The target is an NTF2 fold immunity protein domain-containing protein from an unclassified Lactobacillus.

Target sequence: MEQIDKRELENQIYSFMKEMNIWEVETEQKYSEVGIEDYGVEAGKKLKSIYDAYLTVKDRHLGRLPIPNAGFPPEYDLNCEKITNVTVLSSKKVKVETIWTHPVVEESKIKYRYIMINSNGKWLLDSKKMYSSVTQKWKGITF

Starting nanobody, numbered sequentially rather than by an antibody scheme: DVQLVESGGGLVQPGGSLRLSCAASESIFIGGNMAWYRQGPGEQRELVAVIYFHNITDYADSVKGRFTISRDNAKNMVYLLMSNLRPEDTAVYYCNRLDAGPWGQGTQVTVSS

Predicted complex (target, then binder):
């Protein structure tokens, strides 16, 4: 356990992205069919289950809970977001950098930075930042 | 058939408010990151505010806390609510996709006593 298994770590973040994508697609469809007023609480419960499985436990501002938005395109999509760098910060802390490319507007790109922490042998997502073109600084954002 | 139409500019006193509107064709607006830019006399066009496709926003330091960008996807509209305007906010304001090229005519904002 002294060596970081990059493949295990990457599989963990890919699994999170996949679960988020499924949730986003289903939620957007349900909002179109029955409205956020009728489905928003259920969408929030499902999202919280994903957060509980993949995120560290801490008192953070969770901007998407309790009644989350969902729209097009999904924020998470493995066809749009590629890992560009993995930096080991310590034996239990890693920085994962990605580039997200809009599926229709190819020049529209967003750089993300995730911190992952190993807790009891499991890699969890701790924080997410986005590079802001306006400020040229990294901005903390919600999942 | 690609269109960007900015409106809502005008003459206001310092401390006043304006709401700018941008009507964009669906081909510009679809799923994109939208932004407001401004260009003062003799200056380069500068990025003022951005709203990303997932509705995260950010602002230039000079306007943070005073300006609010928003969007209405059903109407293909982007807005810039400007409060507590200062003379240095005087500029032609443009909307576009982030890092896109073709520009509309813009809308003039003049802040003067």
């Amino acid at each position: 356990m002294e060596q970081i298994d990059k493949r295990e770590l990457e599989n963990q973040i890919y699994s999170f992205m996949k679960e988020m994508n499924i949730w986003e697609v289903e939620t957007e469809q349900k909002y179109s069919e029955v409205g956020i007023e009728d489905y928003g609480v259920e969408a929030g419960k499902k999202l919280k289950s994903i957060y509980d499985a993949y995120l560290t436990v801490k008192d953070r501002h969770l901007g998407r809970l309790p009644i989350p938005n969902a729209g097009f395109p999904p924020e998470y999509d493995l066809n749009c977001e590629k890992i560009t760098n993995v930096t080991v910060l310590s034996s239990k802390k890693v920085k994962v950098e990605t580039i997200w490319t809009h599926p229709v507007v190819e020049e529209s790109k967003i750089k993300y930075r995730y911190i992952m922490i190993n807790s009891n042998g499991k890699w969890l997502l701790d924080s997410k930042k986005m590079y802001s073109s306006v400020t040229q600084k990294w901005k903390g954002i919600t999942f | 058939d690609v269109q960007l139409v900015e409106s809502g500019g005008g003459l206001v006193q310092p401390g006043g408010s304006l709401r700018l509107s941008c009507a964009a064709s669906e081909s510009i607006f679809i799923g994109g990151n939208m932004a407001w830019y401004r260009q003062g006399p003799g200056e380069q066009r500068e990025l003022v505010a951005v709203i990303y496709f997932h509705n995260i926003t950010d602002y230039a330091d000079s306007v943070k806390g005073r300006f609010t960008i928003s969007r209405d996807n059903a109407k293909n509209m982007v807005y810039l609510l400007m409060s507590n305007l200062r003379p240095e906010d005087t500029a032609v304001y443009y909307c576009n996709r982030l890092d896109a090229g073709p520009w509309g005519q813009g809308t003039q904002v003049t802040v003067s006593s």

All structures and binding changes described here are computed predictions, not measurements.

The first mutant, Phe29Tyr in CDR1, ranks far better than the starting nanobody. Neither ring holds a steady contact with the target, so the added hydroxyl may act indirectly, by adjusting the loop. The binder's Ile28 now packs on target Val104, while its Asn33 rests against target Ser108 and hydrogen-bonds to it through the backbone instead of the side chain. Tyr29 is carried forward.

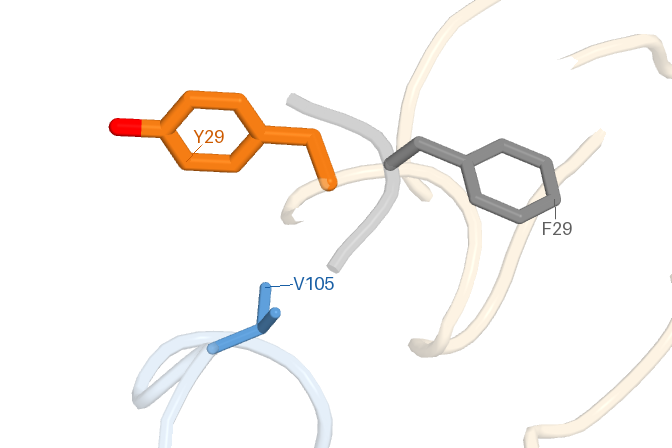
Phe29Tyr near target Val105, with the old binder laid onto the new pose, the old side chain in gray, the new one in orange and target residues in blue. Dashes in these pictures mark polar contacts in a single prediction; the discussion ignores those that don't recur across predictions.

With Arg97Gly/Asp99Asn in CDR3, predicted binding is reduced. Arg97 lies against target Val105 and Glu107 and forms a salt bridge with the latter, none of which glycine can do. Asp99 only grazes target Ser133, and Asn99 has no lasting contact. The binder's Ala100 reaches Glu107, but its Gly31 loses a backbone hydrogen bond to target His102. Either replacement could be responsible, and neither is kept.

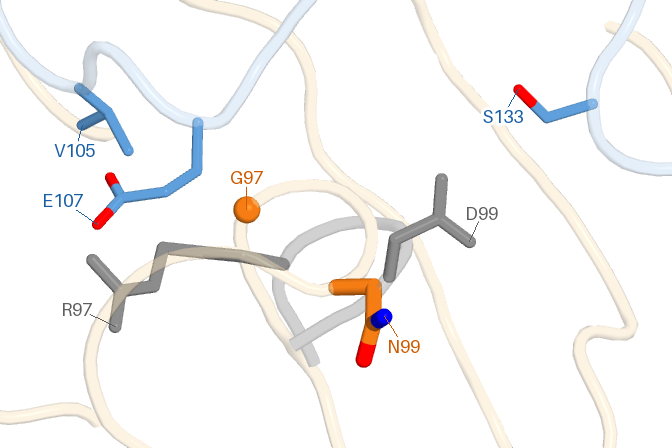
Arg97Gly/Asp99Asn with target Val105, Glu107 and Ser133.

Asp58Met/Asp99Asn ranks far worse than the best design so far, and the mutant cannot be placed reliably on the target. Asp58, in CDR2, hydrogen-bonds to target Ser132, packs against Ser132 and Val134, and pairs with the positive charge of Lys139. Methionine has no carboxylate for these polar partners. That is a plausible cause, although the accompanying Asp99Asn may contribute.

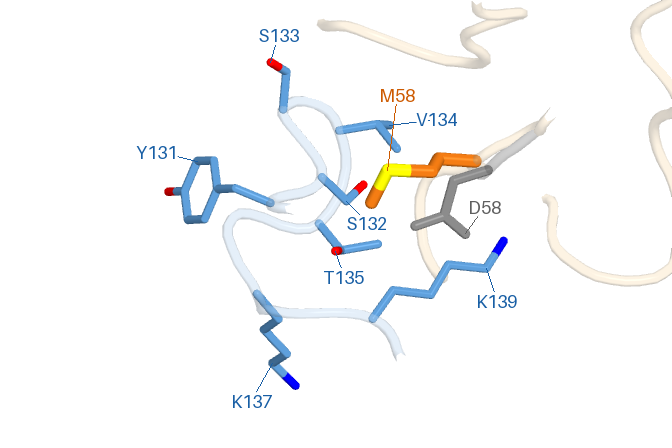
Asp58Met laid onto the earlier design's pose, near target Ser132, Val134, Thr135 and Lys139.

Predicted binding is improved by His54Asn/Asn55Gly in CDR2. Like histidine, Asn54 packs on target Ile110 and hydrogen-bonds to Tyr112, though it gives up the contact with Glu75. Position 55 has no steady partner before or after, but the binder's neighboring Ile56 gains packing on target Lys139. A compact amide seems sufficient at 54, and glycine may ease the turn of the loop. Their effects cannot be separated, and both join Tyr29 in the best design so far.

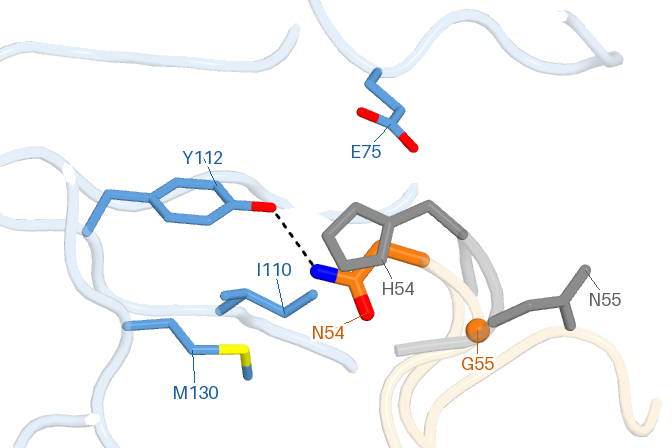
His54Asn/Asn55Gly with target Glu75, Ile110, Tyr112 and Met130.

The single replacement Asp58Thr is expected to give a much weaker binder. In the best design so far, Asp58 hydrogen-bonds to target Ser132 and Thr135 and packs on Ser132 and Val134. Threonine loses those bonds and merely brushes Ser132, Val134 and Lys139, while the binder's Arg97 slips off target Val105. A small polar residue is evidently not enough: this hydroxyl-rich site appears to need the reach and charge of the carboxylate.

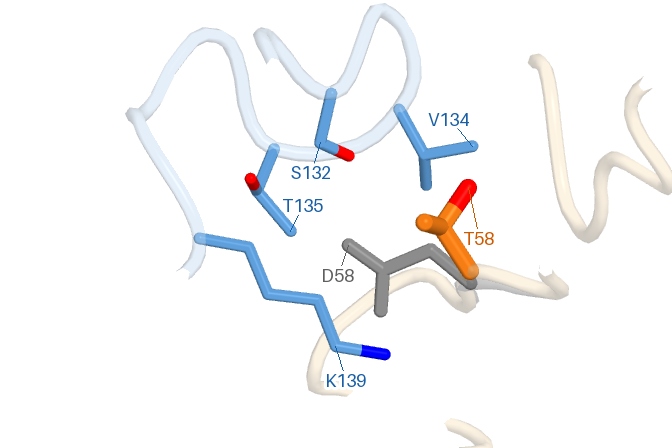
Asp58Thr with target Ser132, Val134, Thr135 and Lys139.

Gly32Ser, in CDR1, also ranks far worse. Glycine sits lightly against target His102, Val105 and Ser108, and serine only skims the last two. The larger changes are nearby. The binder's Gly31 gains a backbone hydrogen bond to Ser108, but packing is lost between binder Asn33 and target Ser108, binder Phe53 and target Lys109, and binder Arg97 and target Val105. Glycine may allow a backbone shape that seats these other residues.

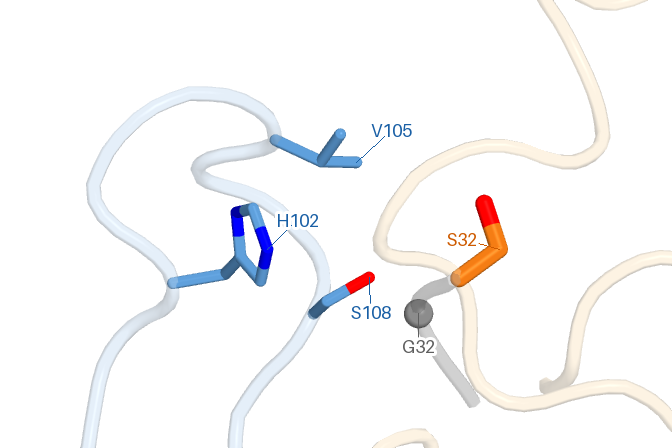
Gly32Ser with target His102, Val105 and Ser108.

For Gly31Asn/Gly32Lys, predicted binding is far weaker, and no dependable arrangement of the complex emerges. Both glycines make only slight contact, Gly31 with target His102 and Gly32 with His102, Val105 and Ser108. Adding side chains to both probably restricts a loop that runs close to the target surface, though there are no new contacts to confirm this. The glycines stay.

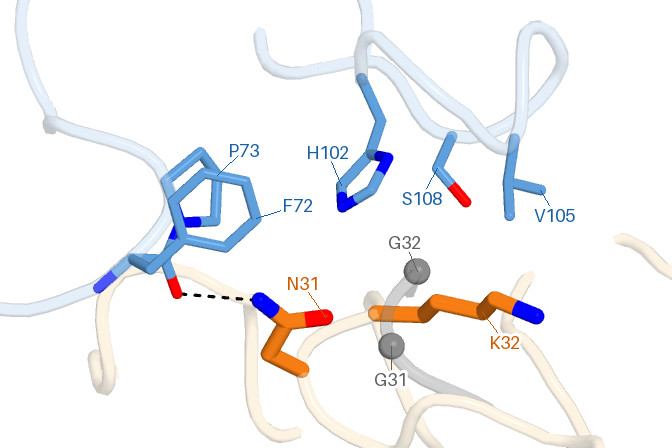
Gly31Asn/Gly32Lys near target Phe72, Pro73, His102, Val105 and Ser108.

Tyr29Phe/Asn54Arg ranks far below the best design so far. In that design Tyr29 packs on target His102, Val104 and Val105, whereas Phe29 makes no steady contact. Arg54 leaves the asparagine's partners, Ile110 and Tyr112, to form a salt bridge with target Glu24, hydrogen-bond to the Pro73 backbone and lie against Glu75. Meanwhile the binder's Asn33 and Phe53 lose their hold on target Ser108. Undoing the earlier gain at 29 could explain much of the drop, so the effect of arginine alone is unclear, but its new salt bridge does not rescue the mutant.

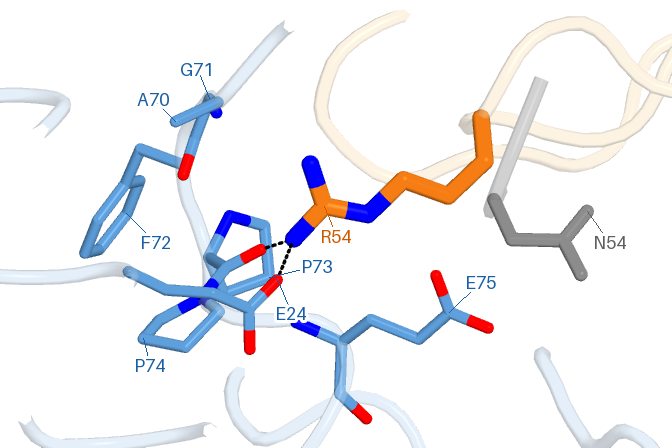
Asn54Arg with target Glu24, Pro73 and Glu75.

Asn33Glu/Arg97Lys greatly reduces predicted binding. Asn33, in CDR1, packs on target Ser108, bonds to it through its own backbone, and hydrogen-bonds to the backbone of Lys109. Glu33 has a hydrogen bond to Ser108 and touches Ile110, but misses Lys109. Lys97 preserves the salt bridge with target Glu107 without arginine's packing. The binder's Phe53 shifts from Ser108 and Lys109 toward Pro73 and Glu75, its Asn54 bonds to Glu75, and its Leu47 leaves target Ser133. The interface seems to resettle in a less favorable way, and either replacement may contribute.

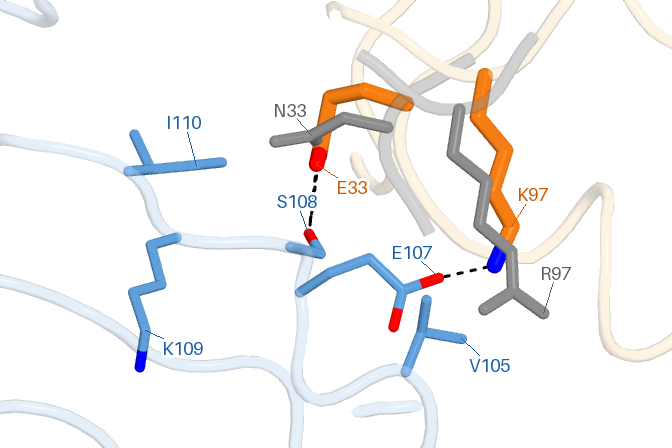
Asn33Glu/Arg97Lys with target Val105, Glu107, Ser108, Lys109 and Ile110.

The mutant Gly32Ile/Phe53Met ranks worse. Ile32 turns glycine's faint contacts with target His102, Val105 and Ser108 into real packing, and Met53, in CDR2, reaches the same target residues as phenylalanine: Trp100, His102, Ser108, Lys109 and Ile110. The binder's Ile28 also gains His102, while its Asn33 stops packing on Ser108. These contacts do not readily explain the decline. Isoleucine may strain the loop, or a flexible methionine may suit this partly aromatic patch less well than a flat ring.

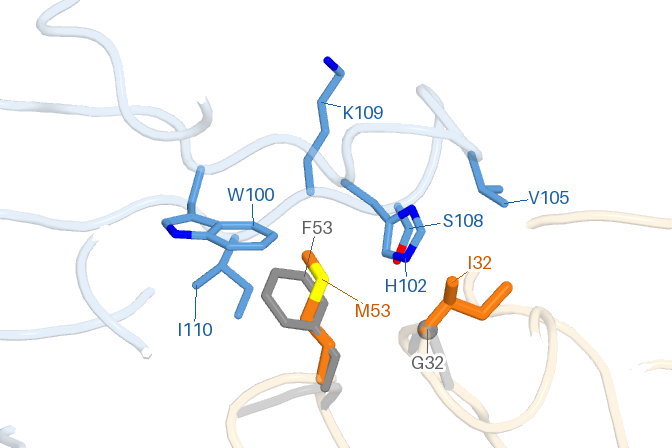
Gly32Ile/Phe53Met with target Trp100, His102, Val105, Ser108, Lys109 and Ile110.

With Tyr52Asn/Tyr59Asp in CDR2, the nanobody is expected to be a weaker binder. Tyr52 rests on target Ile110 and Met130 and extends far enough to hydrogen-bond to the Ser133 backbone. The shorter Asn52 retains the packing partners but not the bond. Position 59 stays on the fringe of target Val134 and Thr135 with either residue. The missing bond is the most visible explanation, although an effect of Asp59 cannot be excluded. Both tyrosines remain.

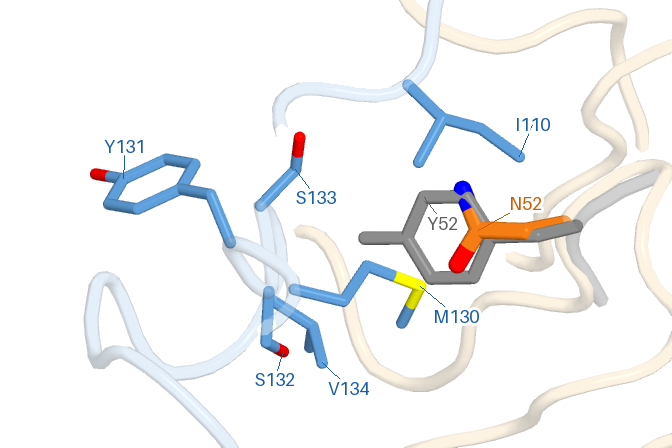
Tyr52Asn with target Ile110, Met130 and Ser133.

Asn33Asp on its own ranks far worse. Aspartate is nearly the same shape as asparagine, yet it manages only a hydrogen bond to target Ser108, losing the packing there and the link to the Lys109 backbone. As in the mutant with Glu33, the binder's Phe53 moves from Ser108 and Lys109 to Pro73 and Glu75, and here its Asn54 also leaves target Ile110. The amide of Asn33 probably donates a hydrogen bond to a backbone carbonyl, which neither carboxylate can do.

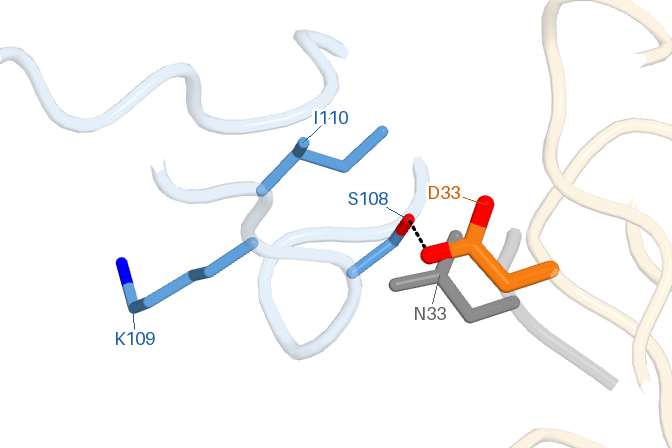
Asn33Asp with target Ser108, Lys109 and Ile110.

Predicted binding is stronger with Ile28Asn/Arg97Gly. In CDR1, Ile28 no longer has a steady contact in the best design so far, whereas Asn28 packs on target Val104. Gly97 again gives up the packing on target Val105 and Glu107 and the salt bridge. That bridge is therefore dispensable here, perhaps because an exposed charge pair gains little over contact with water. Arg97Gly ranked worse alongside Asp99Asn in an earlier background, so glycine cannot be assumed to help by itself. Both replacements are carried forward.

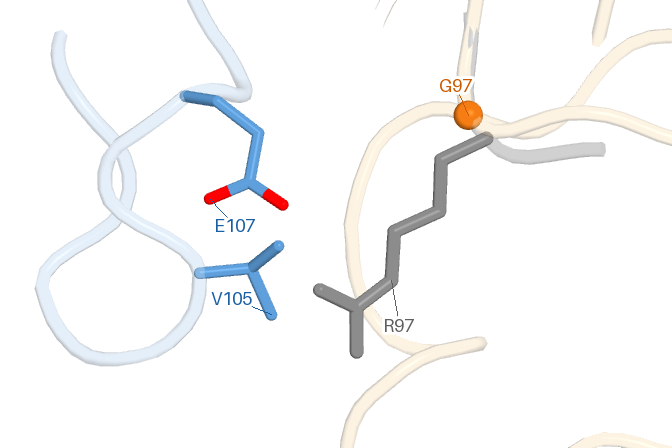
Arg97Gly with target Val105 and Glu107.

Tyr29Gly/Leu98Met ranks worse than this updated design. Tyr29 now only grazes target Val105 and Glu107, and glycine has no steady contact. In CDR3, Leu98 packs on target Ser133, which Met98 hardly reaches. The binder's Asp99 gains contact with Glu107, but its Asn33 loses packing on Ser108, as it did in the mutant that restored Phe29. This fits a role for tyrosine in supporting CDR1, though looser packing at 98 may also count.

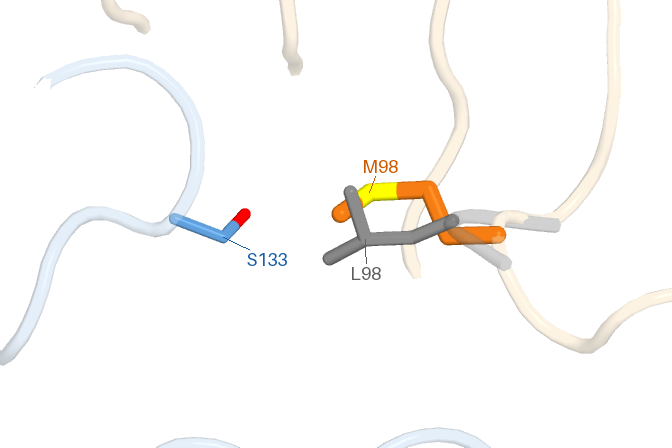
Leu98Met with target Ser133.

Asn28Gly/Asp58Tyr is expected to be a far weaker binder, and its position on the target is too uncertain to assign contacts. It removes both the side chain that packs on target Val104 and the carboxylate that bonds to Ser132 and Thr135. A bulky ring probably fits poorly in that polar site, in line with the methionine and threonine mutants, although Gly28 may add to the loss.

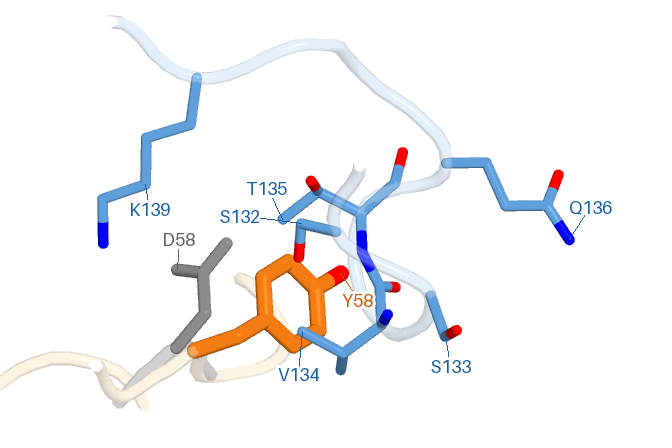
Asp58Tyr laid onto the earlier design's pose, near target Ser132, Val134, Thr135 and Lys139.

The best design overall carries Ile28Asn/Phe29Tyr/His54Asn/Asn55Gly/Arg97Gly. It ranks far better than the starting nanobody, and its interface is predicted with confidence.

Final sequence: DVQLVESGGGLVQPGGSLRLSCAASESNYIGGNMAWYRQGPGEQRELVAVIYFNGITDYADSVKGRFTISRDNAKNMVYLLMSNLRPEDTAVYYCNGLDAGPWGQGTQVTVSS

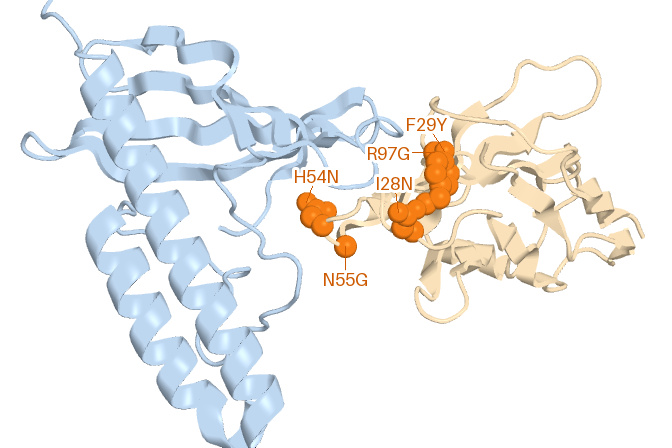
The whole final complex, with the target in pale blue, the binder in pale orange and the side chains that differ from the start as orange spheres.

Against this target, the predictions favor a binder with precise polar anchors on either side of a hydrophobic patch. One anchor is the neutral amide of binder Asn33, at target Ser108 and the Lys109 backbone. The other is the carboxylate of binder Asp58, at target Ser132 and Thr135. Between them, the predictions favor aromatic rings: Phe53 against target Trp100, His102 and Ile110, and Tyr52 across Ile110 and Met130 to the Ser133 backbone. A compact hydrogen-bonding residue at binder position 54 suits target Tyr112, with glycine beside it at 55. The binder's Leu47, Val50, Ile56 and Leu98 supply nonpolar packing around target Met130, Ser133, Val134 and Ile141.

In CDR1, the predictions favor tyrosine at 29, glycines at 31 and 32, and Asn28 against target Val104, the last tested only together with Gly97. They disfavor an acid at 33, the loss of aspartate at 58, and side chains in place of the CDR1 glycines. Salt bridges to target Glu24 or Glu107 appear less valuable than keeping CDR1 and CDR2 seated around Ser108, Lys109 and Ile110.